Nanobody designs against the cell division protein SepF

The target is SepF from an unclassified Candidatus Hadarchaeia, possibly a single domain of it: MESLKRFFKGGPRRPEKIGEDIPVLEIEEAPKVKGPSDIEPIYVKSMDMQSLVDVQEAAEELRAGNLVILDITPLMNQDPAELKRAIDQLKGIAQGVGGDIGRLTESKVIATPKFVRIQFKKVGA

The starting nanobody, numbered sequentially along its chain: DVQLQESGGGSVQAGGSLTLSCTASGLIVSRLPMGWYRQAPGKERELIATISSDGSTNYKDSVQGRFIITRDNTGDNTKSTVTLQMNRLKPEDTAVYYCNTLDTENWEETWGQGTRVTVSS

In silico complex, binder last:
């Protein structure tokens, strides 16, 4: 018990000492960038593309500012013609939100939200 | 560009068999998914069977166990022939059958011209 108290009282390098030492209203000198824990994370979400309906779920994630990685294998094996339709729709949605779409692998497509561009390393460079 | 050549349609009595063939030619066509679709009079076009580059197959329930899709590729990957063996044919199988492939490098789709299958009772 006491070893734990000794351990945690000597421990962290100032992680949560954020709030109390500084009078909150005095701080206007520093830019208020950096939300601590109140910044919403940007997610990279993974999903399967099993039918044209899954494009709508991907669209909602893109509008929410998240990236989506879709496994196209289920739909490619099931119905390549529907896969073509789904990719066309997803491309239009990604372009409409100001994002991007790209192929990560033979089985994976990534779609990105506004302000996120996809850049691939050149082969052999 | 991918090119498709279809063959094998015709008329047959119920219970009979037919074999459809579709040859794709182009760069790396052996790595593209290929499938058979059909359109009966007055109906929407529907998927029947698919085959992926690794030989995995998928079938619509109504043809499972009666139709067999197979694929034969050349060693340089520039031709792929997909065969649909249709057994125990029923009048409900009467349709125009279409071969399809999707080039996943550029997302270009290629359809065959269609071949008519008529199954009489």
């Amino acid at each position: 018990m006491e070893s734990l108290k000794r351990f945690f009282k000597g421990g962290p390098r100032r992680p949560e000492k954020i709030g109390e030492d500084i009078p909150v209203l005095e701080i206007e000198e520093a830019p208020k960038v950096k939300g601590p824990s109140d910044i919403e994370p940007i997610y990279v979400k993974s999903m399967d593309m099993q039918s044209l309906v899954d494009v709508q779920e991907a669209a909602e994630e893109l509008r929410a500012g998240n990236l989506v990685i879709l496994d196209i294998t289920p739909l490619m094996n099931q119905d390549p013609a529907e896969l073509k339709r789904a990719i066309d729709q997803l491309k239009g949605i990604a372009q409409g939100v100001g994002g991007d779409i790209g192929r990560l692998t033979e089985s994976k497509v990534i779609a990105t939200p506004k302000f996120v561009r996809i850049q691939f390393k050149k082969v052999g460079a | 560009d991918v090119q498709l050549q279809e063959s094998g349609g015709g008329s047959v009595q119920a219970g009979g068999s037919l074999t459809l063939s579709c040859t794709a030619s182009g760069l790396i066509v052996s790595r593209l998914p290929m499938g058979w679709y059909r359109q009966a009079p007055g109906k929407e076009r529907e998927l029947i069977a698919t085959i992926s580059s690794d030989g995995s197959t998928n079938y619509k329930d109504s043809v499972q166990g009666r139709f067999i899709i197979t694929r034969d590729n050349t060693g340089d990957n520039t031709k792929s022939t997909v065969t649909l063996q249709m057994n125990r044919l029923k009048p409900e199988d009467t349709a125009v059958y279409y071969c399809n492939t999707l080039d996943t490098e550029n997302w270009e789709e290629t359809w065959g011209q269609g071949t008519r299958v008529t199954v009489s009772s």

Every structure and binding effect described here is predicted by computation, not measured.

1. Q: The starting nanobody is the first template, the design to beat. What follows from replacing P with A at position 33, in CDR1?

A: The replacement is predicted to be neutral, and the template stays. P33 rests against the target's helical residues M76 and P80, while the smaller alanine reaches only P80. Binder N58 gains a hydrogen bond to the backbone of target Q78, which may offset the loss.

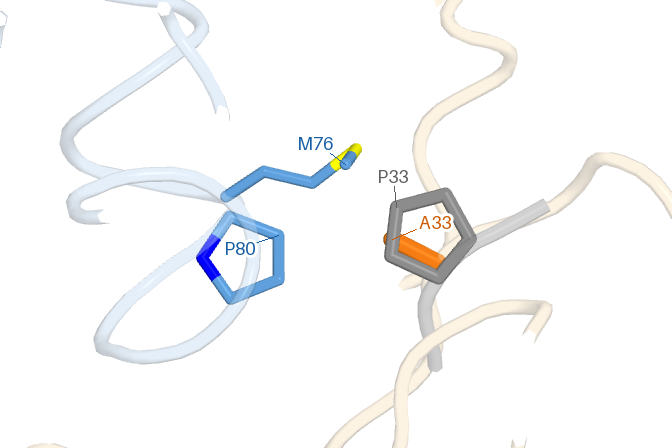
P to A at position 33 beside target M76 and P80, with the old side chain gray, the new one orange and target residues blue. Here and below, any dashes link polar atoms that lie close in one sampled model; a bond that most other predictions lack is treated as absent in the text.

2. Q: How does R to Y at position 31, in CDR1, affect the design?

A: It is predicted to be severely damaging and is dropped. R31 forms a salt bridge with E106 in a target loop, and with tyrosine the nanobody has no reliable modelled placement. A neutral ring cannot supply that charge pairing, and its bulk may also fit poorly.

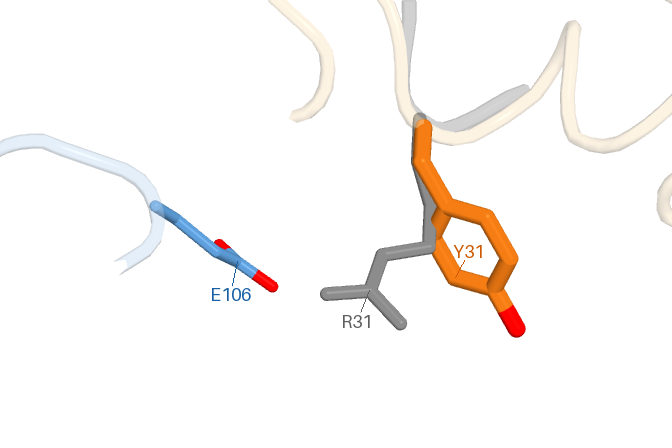
R to Y at position 31, overlaid on the template's pose, with target E106.

3. Q: What comes of combining P to D at position 33 with L to P at position 102 and E to V at position 109, both in CDR3?

A: The design scores far below the template and is set aside. In the template, P33 meets target M76 and P80, L102 meets target P80, L83 and K84, and E109 lies against target K84. The new complex is too uncertain to read. A charge beside nonpolar residues or a proline constraining CDR3 could be responsible, but the effects cannot be separated.

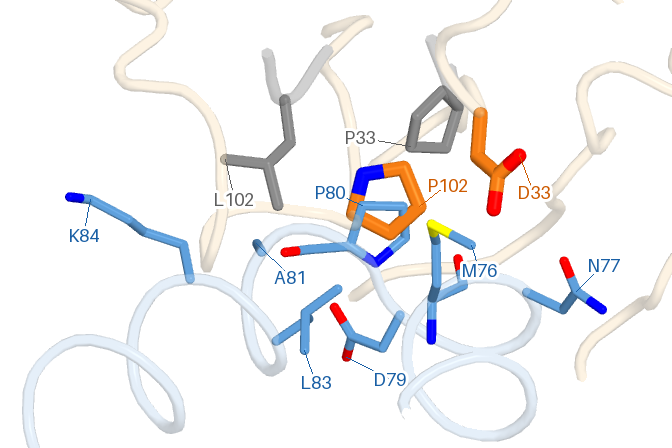
L to P at position 102 and P to D at position 33, overlaid on the template's pose near target M76, P80, L83 and K84.

4. Q: What does P to L at position 33 do?

A: It is predicted to be tolerated, with no real gain, so the template is unchanged. Leucine preserves the contacts with target M76 and P80. Binder L47 now touches P80 too, but binder T50 loses its hydrogen bond to the backbone of target N77. The position apparently does not need proline's ring.

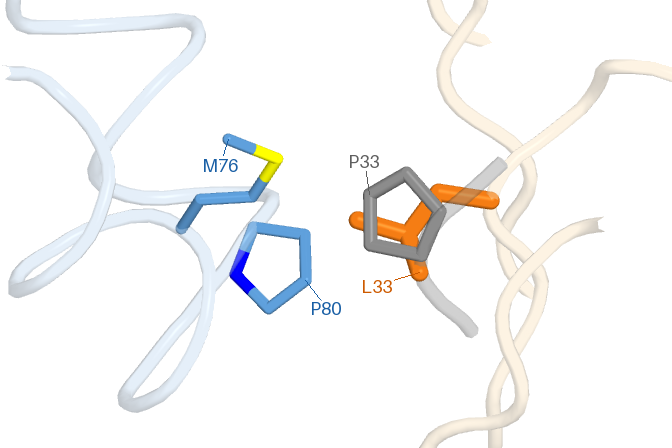
P to L at position 33, with target M76 and P80.

5. Q: How does the nanobody fare with G to R at position 55, in CDR2, and E to S at position 105, in CDR3?

A: It is predicted to bind better and becomes the template. Position 55 has no lasting target contact with either residue, and position 105 only grazes the target's strand residue R103, before and after. Binder W107 gains a nonpolar contact with target V109, also in a strand. That suggests a slightly reseated CDR3, though the contacts do not show which replacement helps.

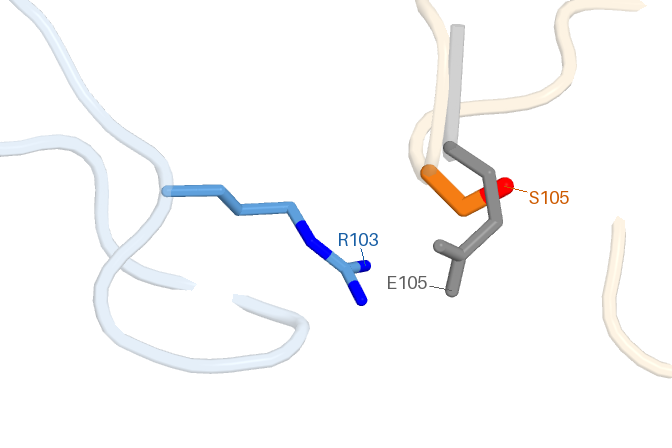
E to S at position 105, with target R103.

6. Q: What is the effect of I to G at position 28, in CDR1, together with P to A at position 33 and E to K at position 108, in CDR3?

A: The combination is predicted to be advantageous and is carried forward as the template. Positions 28 and 108 have no consistent target contact in either form. A33 keeps target M76 and gives up P80. Binder L102 likewise trades P80 for M76, and binder T104 gains target I72 and M76. Closer packing around the flexible, nonpolar methionine may explain the gain. Alanine alone is neutral in design 1, so it cannot take the credit by itself.

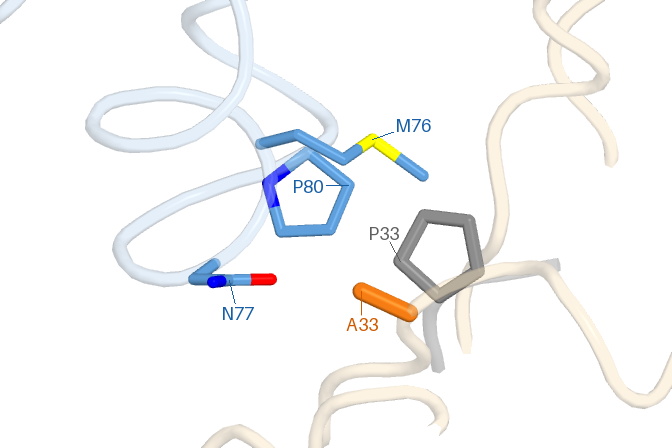
P to A at position 33, with target M76, N77 and P80.

7. Q: What happens with M to I at position 34, in CDR1?

A: The design is predicted to bind more tightly and takes over as the template. Neither residue makes a steady contact with SepF, so the contacts do not explain the result. This position usually faces a nanobody's core, where isoleucine might support the neighbouring loop.

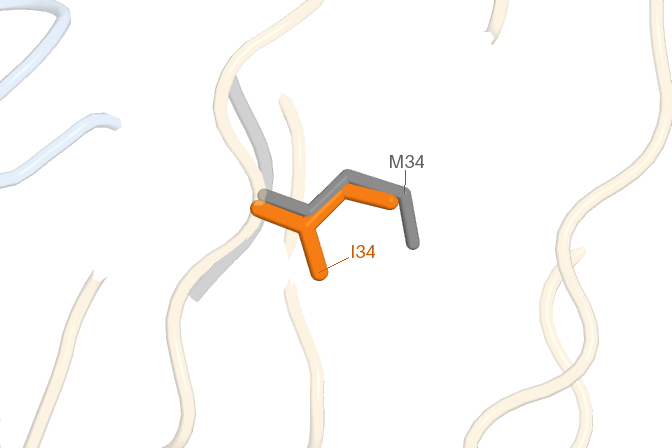
M to I at position 34, with no target residue close enough to be drawn.

8. Q: How do A to V at position 33 and the CDR3 replacements T to N at position 101 and S to F at position 105 work together?

A: They are predicted to be strongly deleterious, and none is kept. The template's A33 touches target M76, its T101 brushes target M76 and P80, and its S105 brushes target R103. No dependable arrangement emerges for the variant. Valine and phenylalanine both add bulk and might crowd the interface, but no single cause is isolated.

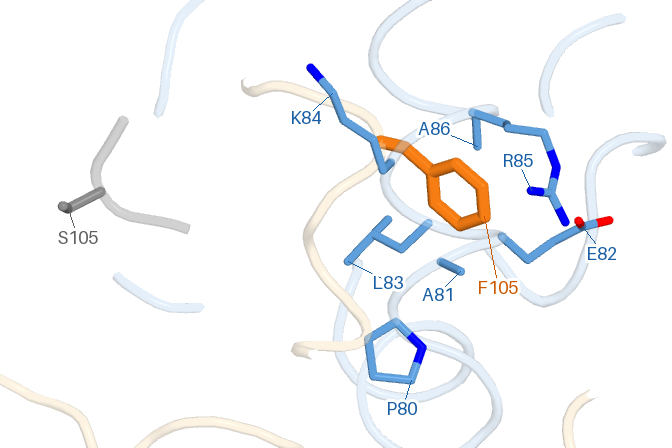
S to F at position 105, overlaid on the template's pose, with target residues P80 through A86.

9. Q: What results from A to I at position 33 with L to I at position 102?

A: The design is predicted to bind far worse, and the template stands. I33 reaches target N77 and P80 as well as M76. I102 keeps target K84 but exchanges M76 and L83 for P80. Binder T104 loses target I72 and M76, and binder T50 loses target Q78, although binder W107 picks up target L83. Isoleucine branches closer to the backbone than leucine, and the two new side chains may disturb the fit around M76. Extra contacts at one position need not improve the whole interface.

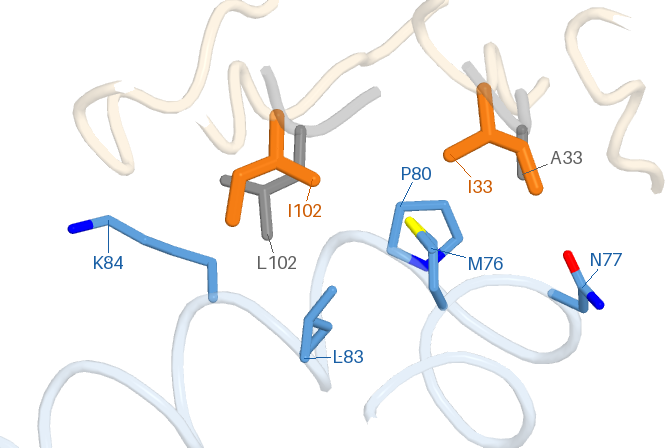
L to I at position 102 and A to I at position 33, with target M76, N77, P80, L83 and K84.

10. Q: And what of A to M at position 33, paired with L to I at position 102?

A: This pair scores far below the template and is discarded. A33 and L102 both meet target M76 in the template, whereas the variant's position on SepF is unresolved. Sharing I102 with design 9 casts suspicion on that residue, but it is never tested alone.

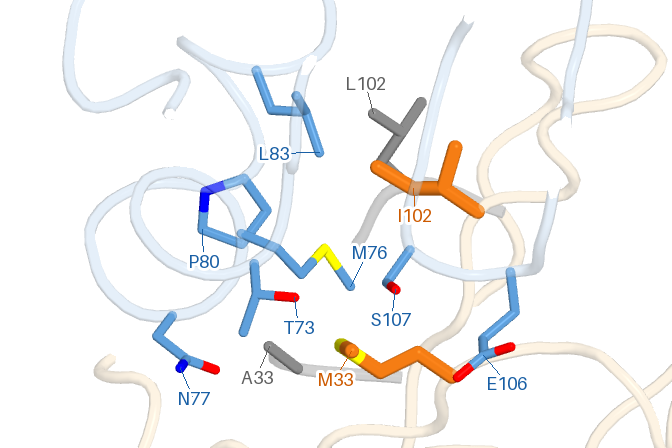
L to I at position 102 and A to M at position 33, near target M76, N77, P80 and L83.

11. Q: How does N to K at position 100, in CDR3, turn out?

A: The replacement is predicted to be highly damaging and is not adopted. N100 makes a hydrogen bond to the backbone of target A81, and with lysine the model cannot place the nanobody with confidence. A short, neutral amide suits a close backbone contact. Lysine is probably too long, and it would bring a positive charge near target K84.

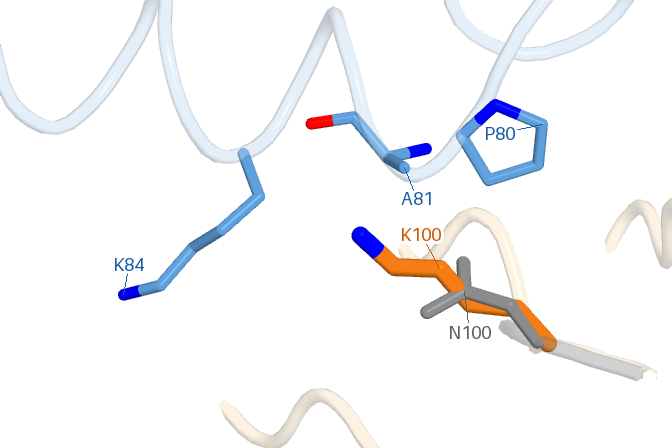
N to K at position 100, overlaid on the template's pose, with target P80, A81 and K84.

12. Q: What do R to K at position 31, T to S at position 104 and S to T at position 105 do in combination?

A: The design is predicted to bind more weakly, so the template remains. K31 stays positive but loses the salt bridge to target E106, perhaps for lack of arginine's reach. S104 retains the backbone hydrogen bond to target R103 but, without threonine's methyl group, no longer meets target I72 and M76. T105 makes fuller contact with R103, apparently too little to compensate. Which loss matters more is unclear.

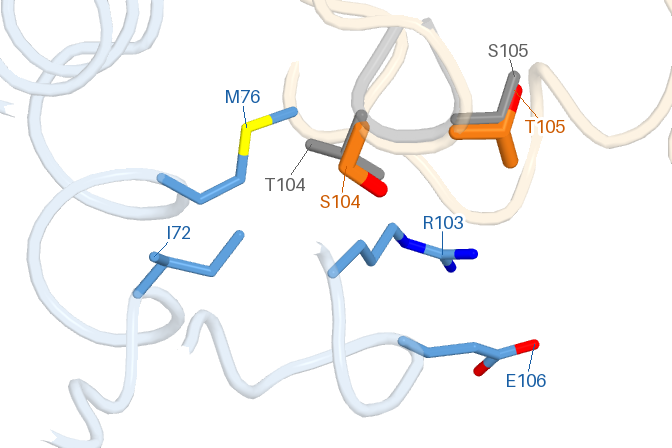
T to S at position 104 and S to T at position 105, with target I72, M76, R103 and E106.

13. Q: What does N to R at position 58, in CDR2, change?

A: It is predicted to be neutral and is not carried forward. N58 only skims target N77, while the longer arginine lies against target Q78. It forms no salt bridge, and this contact with a polar residue seems to add little.

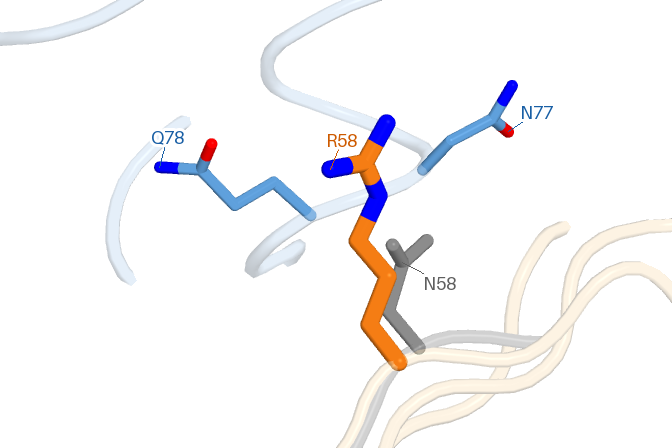
N to R at position 58, with target N77 and Q78.

14. Q: What follows from R to E at position 31, T to I at position 50, in CDR2, and L to A at position 102?

A: The design is predicted to bind much worse, leaving the template in place. No trustworthy complex is obtained, so any explanation rests on the old contacts. E31 would put a negative charge opposite target E106, I50 would enlarge the residue against target Q78, and A102 would remove most of the side chain that meets target M76, L83 and K84. Any of these could contribute.

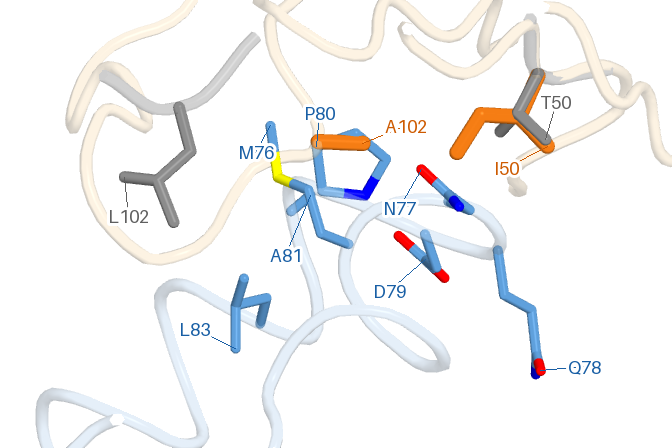
T to I at position 50 and L to A at position 102, overlaid on the template's pose near target M76, Q78, P80 and L83.

15. Q: How does A to I at position 33 fare by itself?

A: It scores below the template, which is retained. I33 still touches target M76, and binder L102 and W107 gain target P80 and L83, respectively. However, binder T50 loses target Q78, and binder T104 loses both target I72 and its backbone hydrogen bond to target R103. Since leucine is tolerated on the starting template, branching near the backbone may matter more than size. The drop is smaller than in design 9, suggesting that I102 adds harm there.

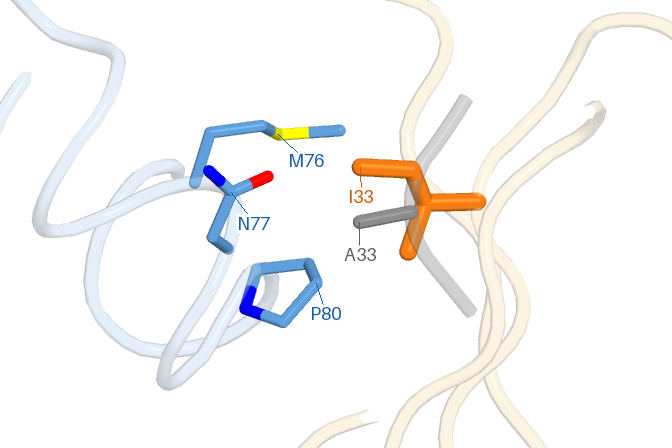
A to I at position 33, with target M76, N77 and P80.

16. Q: What is the effect of W to I at position 107, in CDR3?

A: It is predicted to be severely deleterious and is rejected. W107 spans target I72, I87, K91 and V109, and its backbone hydrogen bonds to target K84. With isoleucine, no convincing binding arrangement is found. Being nonpolar seems insufficient here, as the broad ring bridges helix and strand residues that a smaller side chain probably cannot cover.

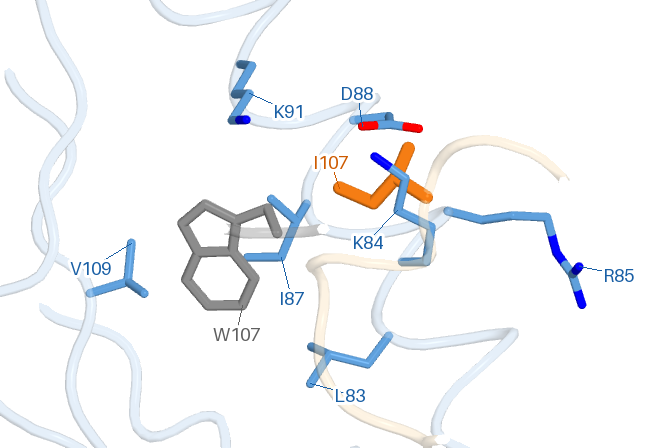
W to I at position 107, overlaid on the template's pose near target K84, I87, K91 and V109.

The best design overall is design 7, which is predicted to bind far better than the start and has a confidently modelled interface. It carries G28, A33, I34, R55, S105 and K108: DVQLQESGGGSVQAGGSLTLSCTASGLGVSRLAIGWYRQAPGKERELIATISSDRSTNYKDSVQGRFIITRDNTGDNTKSTVTLQMNRLKPEDTAVYYCNTLDTSNWKETWGQGTRVTVSS

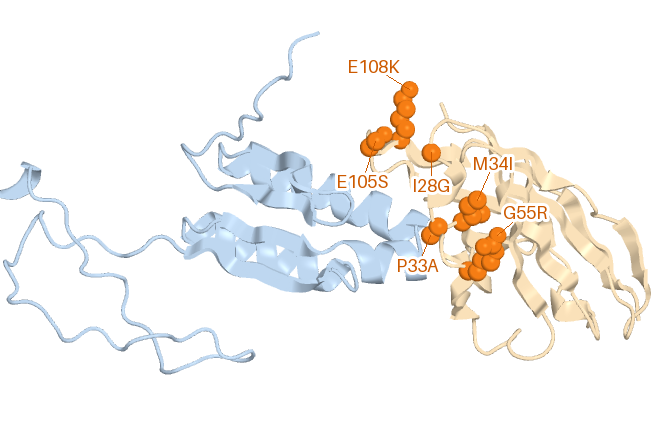
The whole final complex, with SepF pale blue, the nanobody pale orange and side chains that differ from the start as orange spheres.

On this target, the predictions favor nonpolar packing on a largely helical surface, held by a few polar contacts. The clearest needs in the binder are a large aromatic at 107 across target I72, I87, K91 and V109, a short amide at 100 for the backbone of target A81, and arginine at 31 for target E106. With less direct evidence, they favor leucine at 102, threonine at 104 and alanine at 33 around target M76. The framework's Y37, L47 and W111 meet target D79 and A81, though none is varied.

The predictions disfavor shrinking W107, placing lysine at 100, giving up the salt bridge at 31, and isoleucine at 33, especially alongside isoleucine at 102. The predicted gains leave the main contact residues of CDR3 intact and come with replacements mostly at or beyond the edge of the interface.